Q: The target is a bacterial iron-sulfur cluster carrier protein: MSLSTDQIKNALKNVKYPGFTRDIVSFGIVKNVEVNDSNVKVLLVLPKPDPELEEQIKQSVKKTVLQIPGVNGLEINSQARPAKQASAQQKPEEPEEKKLSNIKYFIAVASGKGGVGKSTVAVNLALAASKLRKNVGLMDADIWGPSTPMMMGTNEKPTTTDRKKLNPIQKFGINLMSIGFLISEEDTVIWRGPMVHSAIKQFLEDVDWKDTEYLFVDLPPGTGDSQLSLIQSAPITGGIIVTTPQDVALLDVKRGVQMFRKMNVPVLGIVENMSHLHCPHCSGEIDVFSRGGGFKMAEKFDIPFLGEIPIDPEIRKGGDYGNPIVLSQPESEVAKSFTNIAEQILKKIEEN

The starting design is an 88-residue minibinder: SDTEEERRDRRRRFEELMREMQEEYDKAMEDGDFDDADFLMNAMMLFDQMFDSAQAKYNNAGDDEKQRYVNLLESILFLRRPIFDDFL

Predicted structure:
Amino acid sequence: MSLSTDQIKNALKNVKYPGFTRDIVSFGIVKNVEVNDSNVKVLLVLPKPDPELEEQIKQSVKKTVLQIPGVNGLEINSQARPAKQASAQQKPEEPEEKKLSNIKYFIAVASGKGGVGKSTVAVNLALAASKLRKNVGLMDADIWGPSTPMMMGTNEKPTTTDRKKLNPIQKFGINLMSIGFLISEEDTVIWRGPMVHSAIKQFLEDVDWKDTEYLFVDLPPGTGDSQLSLIQSAPITGGIIVTTPQDVALLDVKRGVQMFRKMNVPVLGIVENMSHLHCPHCSGEIDVFSRGGGFKMAEKFDIPFLGEIPIDPEIRKGGDYGNPIVLSQPESEVAKSFTNIAEQILKKIEEN
Amino acid sequence: SDTEEERRDRRRRFEELMREMQEEYDKAMEDGDFDDADFLMNAMMLFDQMFDSAQAKYNNAGDDEKQRYVNLLESILFLRRPIFDDFL
């Protein structure tokens, strides 16, 4: 029996795409298989160059094909092409054309990098704002940070209305939507930037935000092209930059300001998270890092300094148990800090 | 409660989504639209992973939790349309 291309292709159906259960033949990665006597030639095509992925696939193909009786030689070639230069720049559509809701103010919460507590700040600011205004919502676009469903103490999943609108979760008096609601708890699901962007656009267009008038949008961390694309696609009314004293680097703040200004989004101000610690044994404050870094950056870029949020273990505990500190300890220094910052945000965004 | 017809309908809708994405992926690869093809490959992988995980949770859930995972499965299927439409 001579080797056939079908023999080789059928065997290649046992080669899984790395990290998934679907095989490389079903994904269309195997472009061509040639058999010449006992020599096999396999052409792999990926839509983008990925040397590590190509090596993994090649090793699996090699192992699978060389075990086939009658195969004496194997040549594996891969072809990948750079993305076309013409990813069309998507102009933001007019907010009124896209809106079927009552949302008047979209407040973006951004940071120059991860690890600044941005999502915790966004949750507590939205809740603080809900004490000051009716009809507040929160949209969580940051699936890589702490889970907003966990911080809000809910494992509910959204429902749909006639498969046409997605209903938000209602918790603590606000309407809530998160990419985290679309995954199982404990699952490790890899979201690529364009897919995150598409999901956020859907949350803006196809979620029934009810009577929400103020929507806080917790962006992914960073200031790269994916964040810029999100701001282009959403009718963001104003932006907030969250930083810490340790991470108040001129470059990170500058990039955040530039991101918003490039899209003609007013920068409402800087929030300095984890600014100081109260000594548990005296009334003193402890400045672990540079004092006033956030204020200095606000002055440098001619934007408001909205305030500081102290380090408090109860902030973390609130998030861990789904009982945010603004609600559980409304008279605490921390809760008052969030409330004061929220009031400034609301006043500034309403002035426009 | 969740009926056999509803379960079959969700499976059918998922299979239809995957088939549609595969066809668009094949066309994008043939036409040399490699940005579209890369997006579609990642979308197919994402939806396959999300749906399989949610379905496993549904299968193992007690009767008092099954509705939560019905809602999850329906939300996943809902999300497919805008991702697909916005890119293509």
């Amino acid at each position: 029996m001579s080797l056939s291309t079908d023999q080789i292709k059928n065997a290649l159906k046992n080669v899984k795409y790395p990290g998934f259960t679907r095989d490389i033949v079903s994904f269309g990665i195997v472009k061509n298989v040639e058999v010449n006597d006992s020599n096999v030639k396999v052409l792999l095509v990926l839509p983008k160059p990925d040397p590590e992925l190509e090596e993994q696939i090649k090793q699996s193909v090699k192992k699978t094909v060389l075990q086939i009786p009658g195969v004496n030689g194997l040549e594996i070639n891969s072809q990948a092409r750079p993305a076309k230069q013409a990813s069309a720049q998507q102009k933001p559509e007019e907010p009124e054309e896209k809106k079927l809701s009552n949302i008047k103010y979209f407040i973006a919460v951004a940071s120059g990098k991860g690890g600044v507590g941005k999502s915790t700040v966004a949750v507590n600011l939205a809740l603080a704002a809900s004490k000051l205004r009716k009809n507040v919502g929160l949209m969580d676009a940051d699936i890589w940070g702490p889970s907003t469903p966990m911080m809000m103490g809910t494992n509910e999943k959204p429902t749909t209305t006639d498969r046409k609108k997605l209903n938000p979760i209602q918790k603590f008096g606000i309407n809530l939507m998160s990419i985290g609601f679309l995954i199982s708890e404990e699952d490790t699901v890899i979201w690529r930037g364009p897919m995150v962007h598409s999901a956020i656009k859907q949350f803006l267009e196809d979620v029934d935000w009810k009577d929400t008038e103020y929507l806080f949008v917790d962006l992914p961390p960073g200031t790269g092209d994916s964040q810029l694309s999100l701001i282009q696609s959403a009718p963001i009314t104003g932006g907030i930059i969250v930083t810490t004293p340790q991470d108040v680097a001129l470059l990170d703040v500058k990039r955040g300001v530039q991101m918003f200004r490039k899209m003609n989004v007013p920068v409402l101000g800087i929030v300095e998270n984890m600014s100081h610690l109260h000594c548990p044994h005296c009334s003193g404050e402890i400045d672990v890092f540079s004092r006033g870094g956030g204020f200095k950056m606000a002055e440098k870029f001619d934007i408001p300094f909205l305030g500081e949020i102290p380090i408090d273990p109860e902030i973390r505990k609130g998030g861990d148990y789904g009982n945010p500190i603004v609600l559980s300890q409304p008279e605490s220094e921390v809760a008052k800090s969030f409330t004061n910052i929220a009031e400034q945000i609301l006043k500034k965004i309403e002035e426009n | 409660s969740d009926t056999e017809e509803e379960r079959r309908d969700r499976r059918r809708r998922f299979e239809e989504l995957m088939r549609e994405m595969q066809e668009e992926y094949d066309k994008a690869m043939e036409d040399g639209d490699f940005d579209d093809a890369d997006f579609l490959m990642n979308a197919m992988m994402l939806f396959d992973q999300m749906f399989d995980s949610a379905q496993a949770k549904y299968n193992n859930a007690g009767d008092d939790e099954k509705q939560r995972y019905v809602n999850l499965l329906e939300s996943i299927l809902f999300l497919r349309r805008p991702i697909f439409d916005d890119f293509l």

How does it sit on the target?

A: All three helices make contact. Helix 1 lies along the target's S26 and G28. Helix 2 sets methionines and other nonpolar side chains against the target's F20, F27, V189, W191 and M195, while helix 3 covers the target's L182 and the stretch around Q202. These structures and all the binding effects that follow are computed, not measured.

Q: Trial 1 makes the binder mutation F34D. What happens?

A: F34, at the start of helix 2, rests against the target's R81. With aspartate, the modelled interaction gets stronger, and this variant becomes the template for further mutations. D34 only grazes that arginine, while the binder's Y25 gains a hydrogen bond to the backbone of target G28. An acid may suit both the positive neighbour and the beginning of a helix.

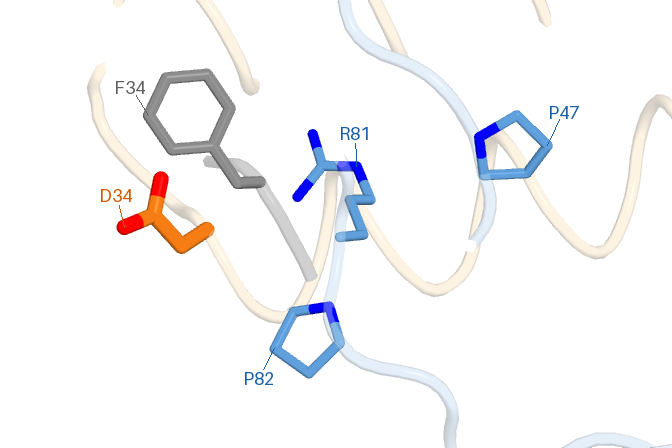
F34D is shown near target P47, R81 and P82, with the old side chain gray, the new one orange and target residues blue. The close-ups each come from a single predicted structure, whose polar contacts are dashed; the text counts only contacts that most of the models share.

Q: What about N59D in trial 2?

A: N59, on helix 2, has no lasting contact with the target. The modelled interaction stays about the same, so the template is kept. D59 finds no steady partner either, which probably explains why the charge matters little.

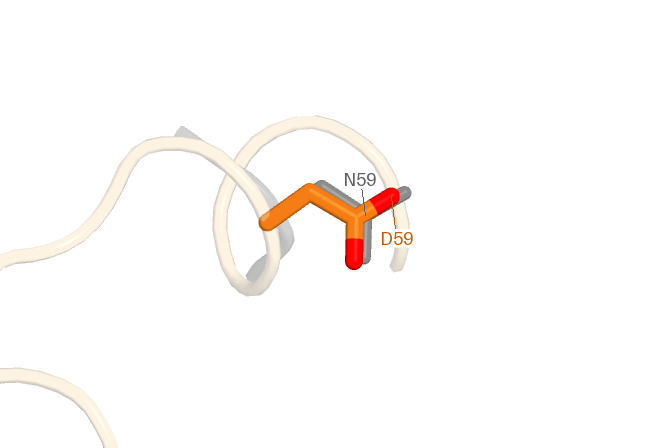
N59D is shown with no target residue close enough to draw.

Q: Trial 3 is L72A. What does the leucine touch?

A: It reaches from helix 3 to the target's K157 and L182. Shortening it weakens the modelled interaction, so leucine stays. Alanine still meets the lysine but loses target L182, suggesting that this spot needs a longer nonpolar side chain.

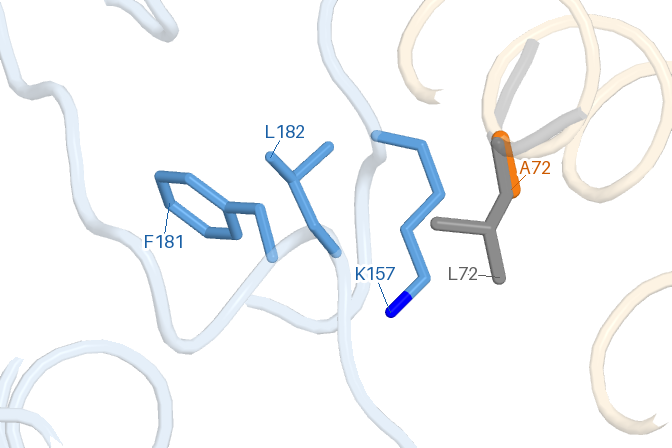
L72A is shown beside target K157, F181 and L182.

Q: How does D36P fare in trial 4?

A: D36 sits early in helix 2, without a steady target partner. The modelled interaction becomes far weaker, and the mutation is dropped. Proline makes no lasting contact either, but the binder's nearby D38 loses its salt bridges to target R81 and K84. Proline restricts the backbone and may distort the turn that positions this acid.

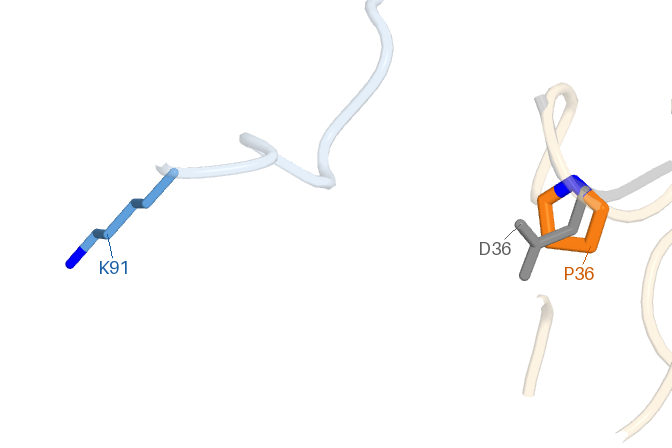
D36P is shown with target K91.

Q: And Q49F in trial 5?

A: Q49, on helix 2, touches target D187 and V189 and hydrogen-bonds to the target's T188 side chain and the backbone of T188 and V189. Phenylalanine gives a weaker modelled interaction and is not kept. The ring lies against target D187, I190 and W191, but that packing apparently cannot replace the amide's hydrogen bonds.

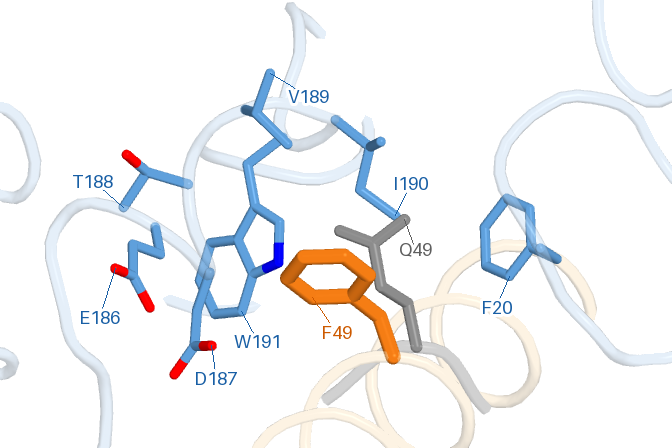
Q49F is shown with target F20 and the stretch from E186 to W191.

Q: Trial 6 brings Q22F. What follows?

A: In the template, Q22 on helix 1 touches target S26 and hydrogen-bonds to the backbone of target V25. The modelled interaction gets much weaker, so glutamine remains. The ring meets the target's Y17, F27, I29 and P47, but the binder shifts, and its E15 and Y25 lose their links to target R22 and G28. Making room for the ring seems to cost more than it gains.

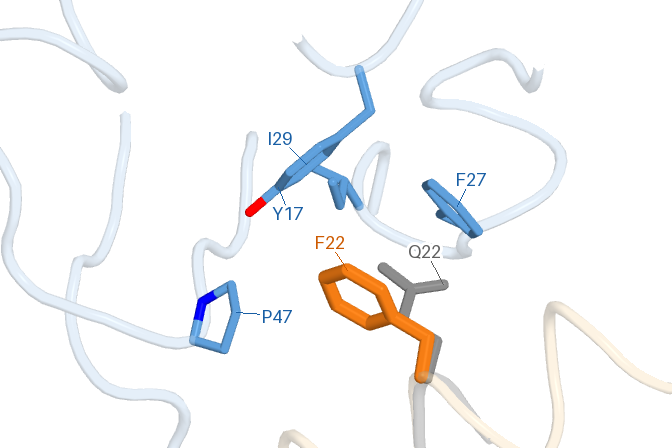
Q22F is shown among target Y17, F27, I29 and P47, with the old binder laid onto the new pose.

Q: What does Y25Q do in trial 7?

A: Y25, on helix 1, lies against target G28 and hydrogen-bonds to its backbone. There is little change in the modelled interaction, and the template stands. Glutamine bonds to the backbone of target F27 and G28, which may compensate for the lost ring.

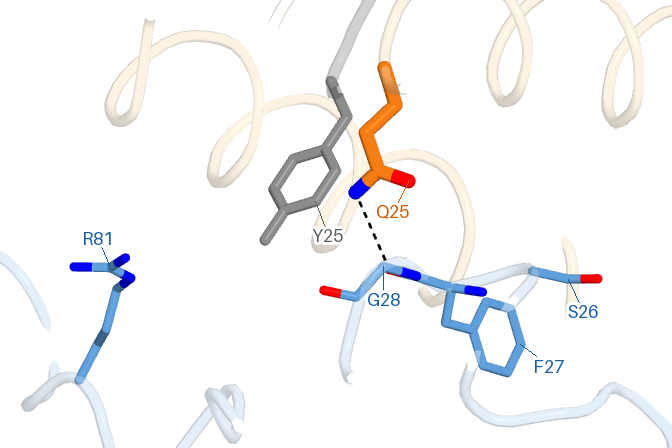
Y25Q is shown near target S26, F27, G28 and R81.

Q: Trial 8 changes position 34 again, with D34E. How does it compare?

A: D34 only brushes the target's R81. With glutamate the modelled interaction is about as strong, so aspartate is retained. The longer acid forms a salt bridge with that arginine, yet brings no clear gain. Perhaps a nearby negative charge is enough.

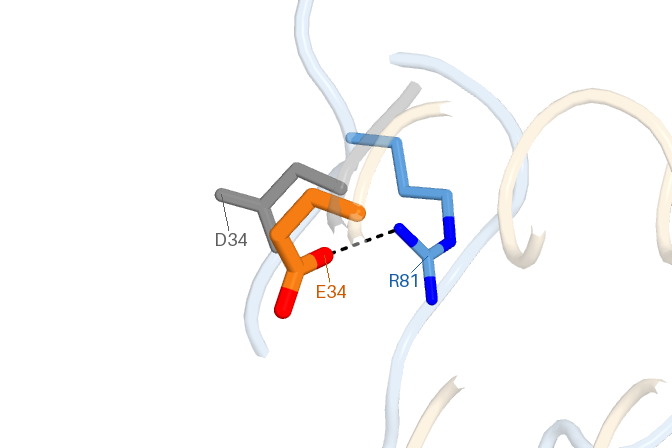
D34E is shown beside target R81.

Q: What comes of M44F in trial 9?

A: M44, on helix 2, leans on the target's F27. The modelled interaction weakens sharply, and methionine stays. Phenylalanine touches target F27 and R22, but the binder moves, losing the salt bridge from its E15 and the hydrogen bond from its Y25. A rigid ring probably fits this space less easily than flexible methionine.

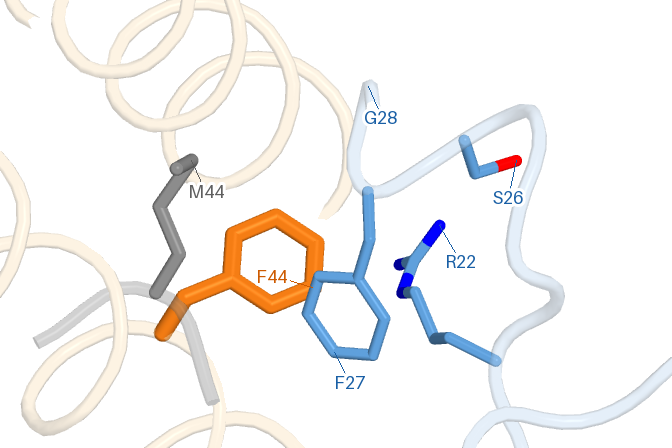
M44F is shown with target R22, S26, F27 and G28.

Q: And trial 10, E15D?

A: E15, on helix 1, forms a salt bridge with the target's R22. Shortening it leaves the modelled interaction essentially unchanged, and the template keeps glutamate. Aspartate makes the same bridge, so either length seems to serve.

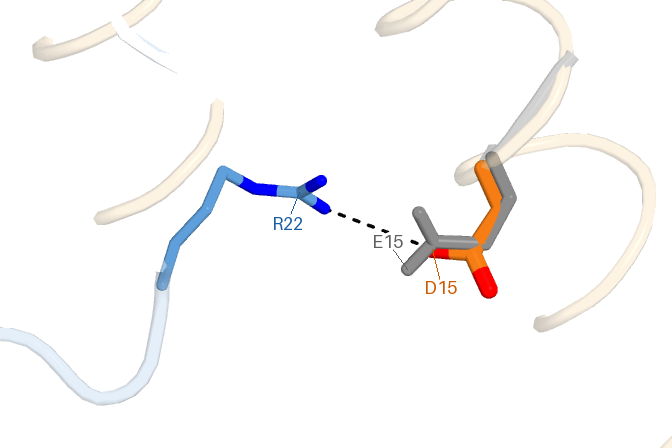
E15D is shown beside target R22.

Q: Trial 11 is S53A. What is the serine doing?

A: It hydrogen-bonds from helix 2 to the target's D187. The modelled interaction holds roughly level without it, and the template is unchanged. Alanine cannot make that bond and hardly reaches the aspartate, suggesting that the bond adds little.

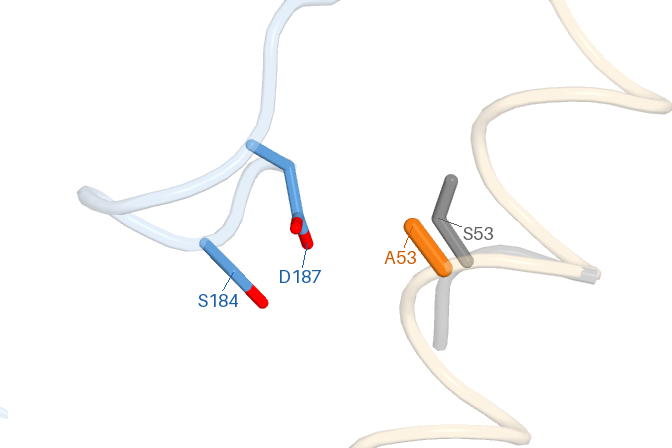
S53A is shown near target S184 and D187.

Q: How about A43D in trial 12?

A: A43, on helix 2, sits against the target's M195. A far weaker modelled interaction results, so alanine is kept. Aspartate finds no steady partner, the binder shifts, and its F39 comes away from target P194 and M195. A charge is probably costly on this nonpolar patch, where it would have to shed water.

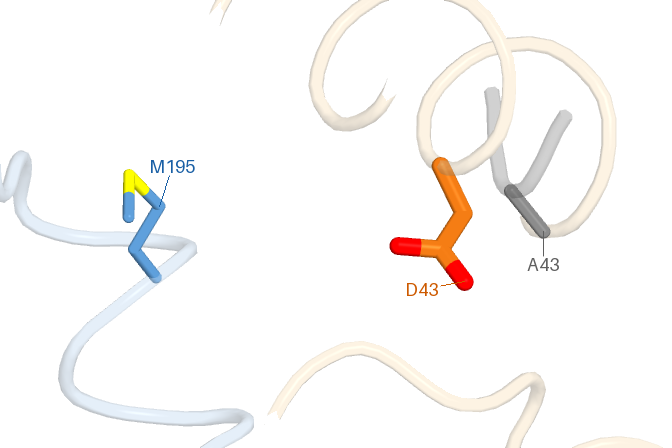
A43D is shown with target M195.

Q: What happens with A37D in trial 13?

A: A37, also on helix 2, lightly touches the target's R81. The modelled interaction comes out far weaker, and the mutation is discarded. The variant cannot be placed reliably on the target, so there are no trustworthy new contacts to explain this. Crowding, or repulsion from the binder's neighbouring acids, is only a possibility.

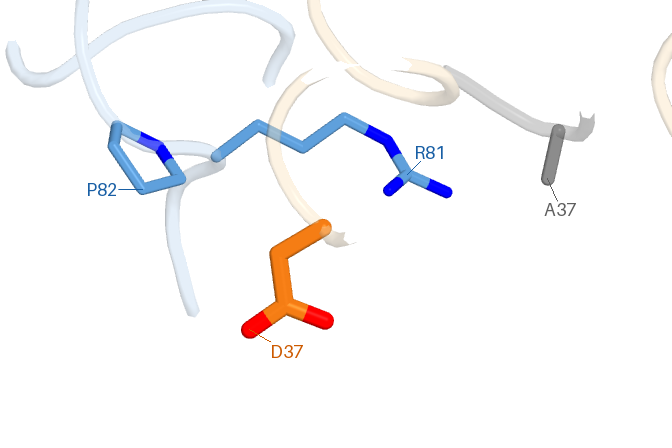
A37D is shown near target R81 and P82, with the variant laid onto the earlier design's pose.

Q: Trial 14 makes P82R in the binder. What does that do?

A: This proline, in helix 3, rests on the target's Q202. The modelled interaction gets far stronger, and the variant becomes the new template. Arginine keeps that contact and also reaches target D206, forming a salt bridge. Both the charge pairing and the removal of a proline from a helix may help, and this trial cannot separate them.

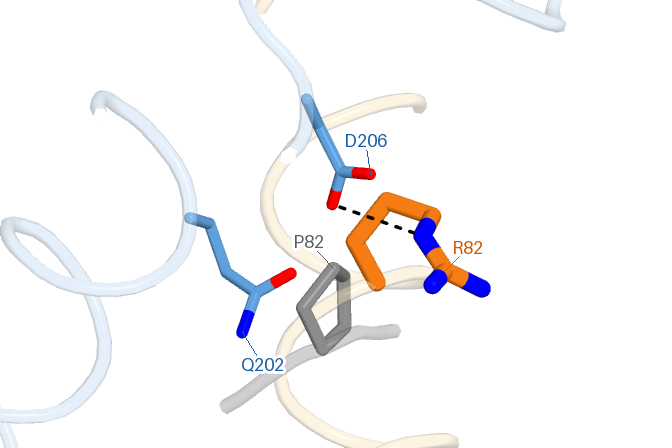
P82R is shown beside target Q202 and D206.

Q: And I76K in trial 15?

A: I76, on helix 3, just grazes the target's L182. Against the new template, the modelled interaction is much weaker, so isoleucine stays. Lysine lies against that leucine and hydrogen-bonds to its backbone and to target S184. Elsewhere, the binder's Q22 and N42 lose hydrogen bonds to the backbone of target S26 and R192. The local gains do not explain the result, though a charge may disturb nonpolar packing here.

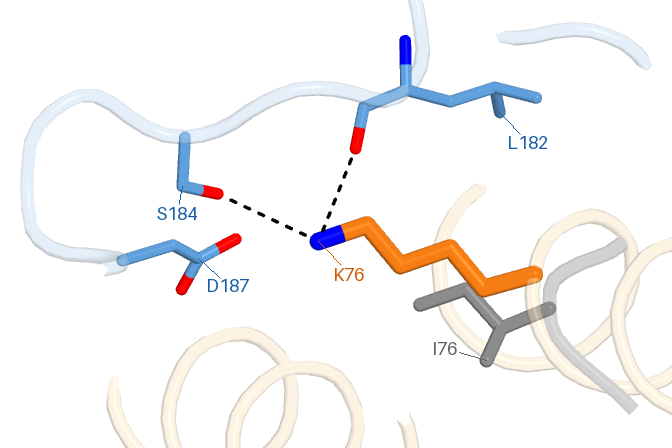
I76K is shown with target L182, S184 and D187.

Q: Which design comes out best overall?

A: The one carrying F34D and P82R. Its modelled interaction is far stronger than the starting design's, and its interface is predicted with confidence. Its sequence is: SDTEEERRDRRRRFEELMREMQEEYDKAMEDGDDDDADFLMNAMMLFDQMFDSAQAKYNNAGDDEKQRYVNLLESILFLRRRIFDDFL

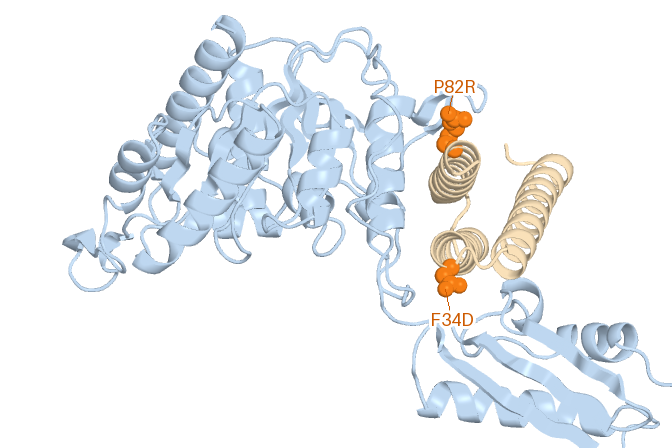
The whole final complex is shown with the target pale blue, the binder pale orange and the side chains from F34D and P82R as orange spheres.

Q: What does this target want from a binder?

A: The predictions favor a nonpolar centre with well-placed charges around it: arginine at binder position 82, facing target D206, and either acid at 34, near target R81. They prefer small alanine at 43 against target M195, flexible methionine at 44 against target F27, and leucine at 72 against target L182. Glutamines at 22 and 49 supply hydrogen bonds to the target's backbone. The binder's M45 and F78 also make broad contact, though no trial tests them. Binder positions 15, 25, 53 and 59 tolerate the mutations tried.

The predictions disfavor phenylalanine at binder positions 22, 44 and 49, aspartate at 37 and 43, alanine at 72, lysine at 76 and proline at 36. Several of these make new contacts and still weaken the modelled interaction, so a side chain is best judged by how it fits the whole interface.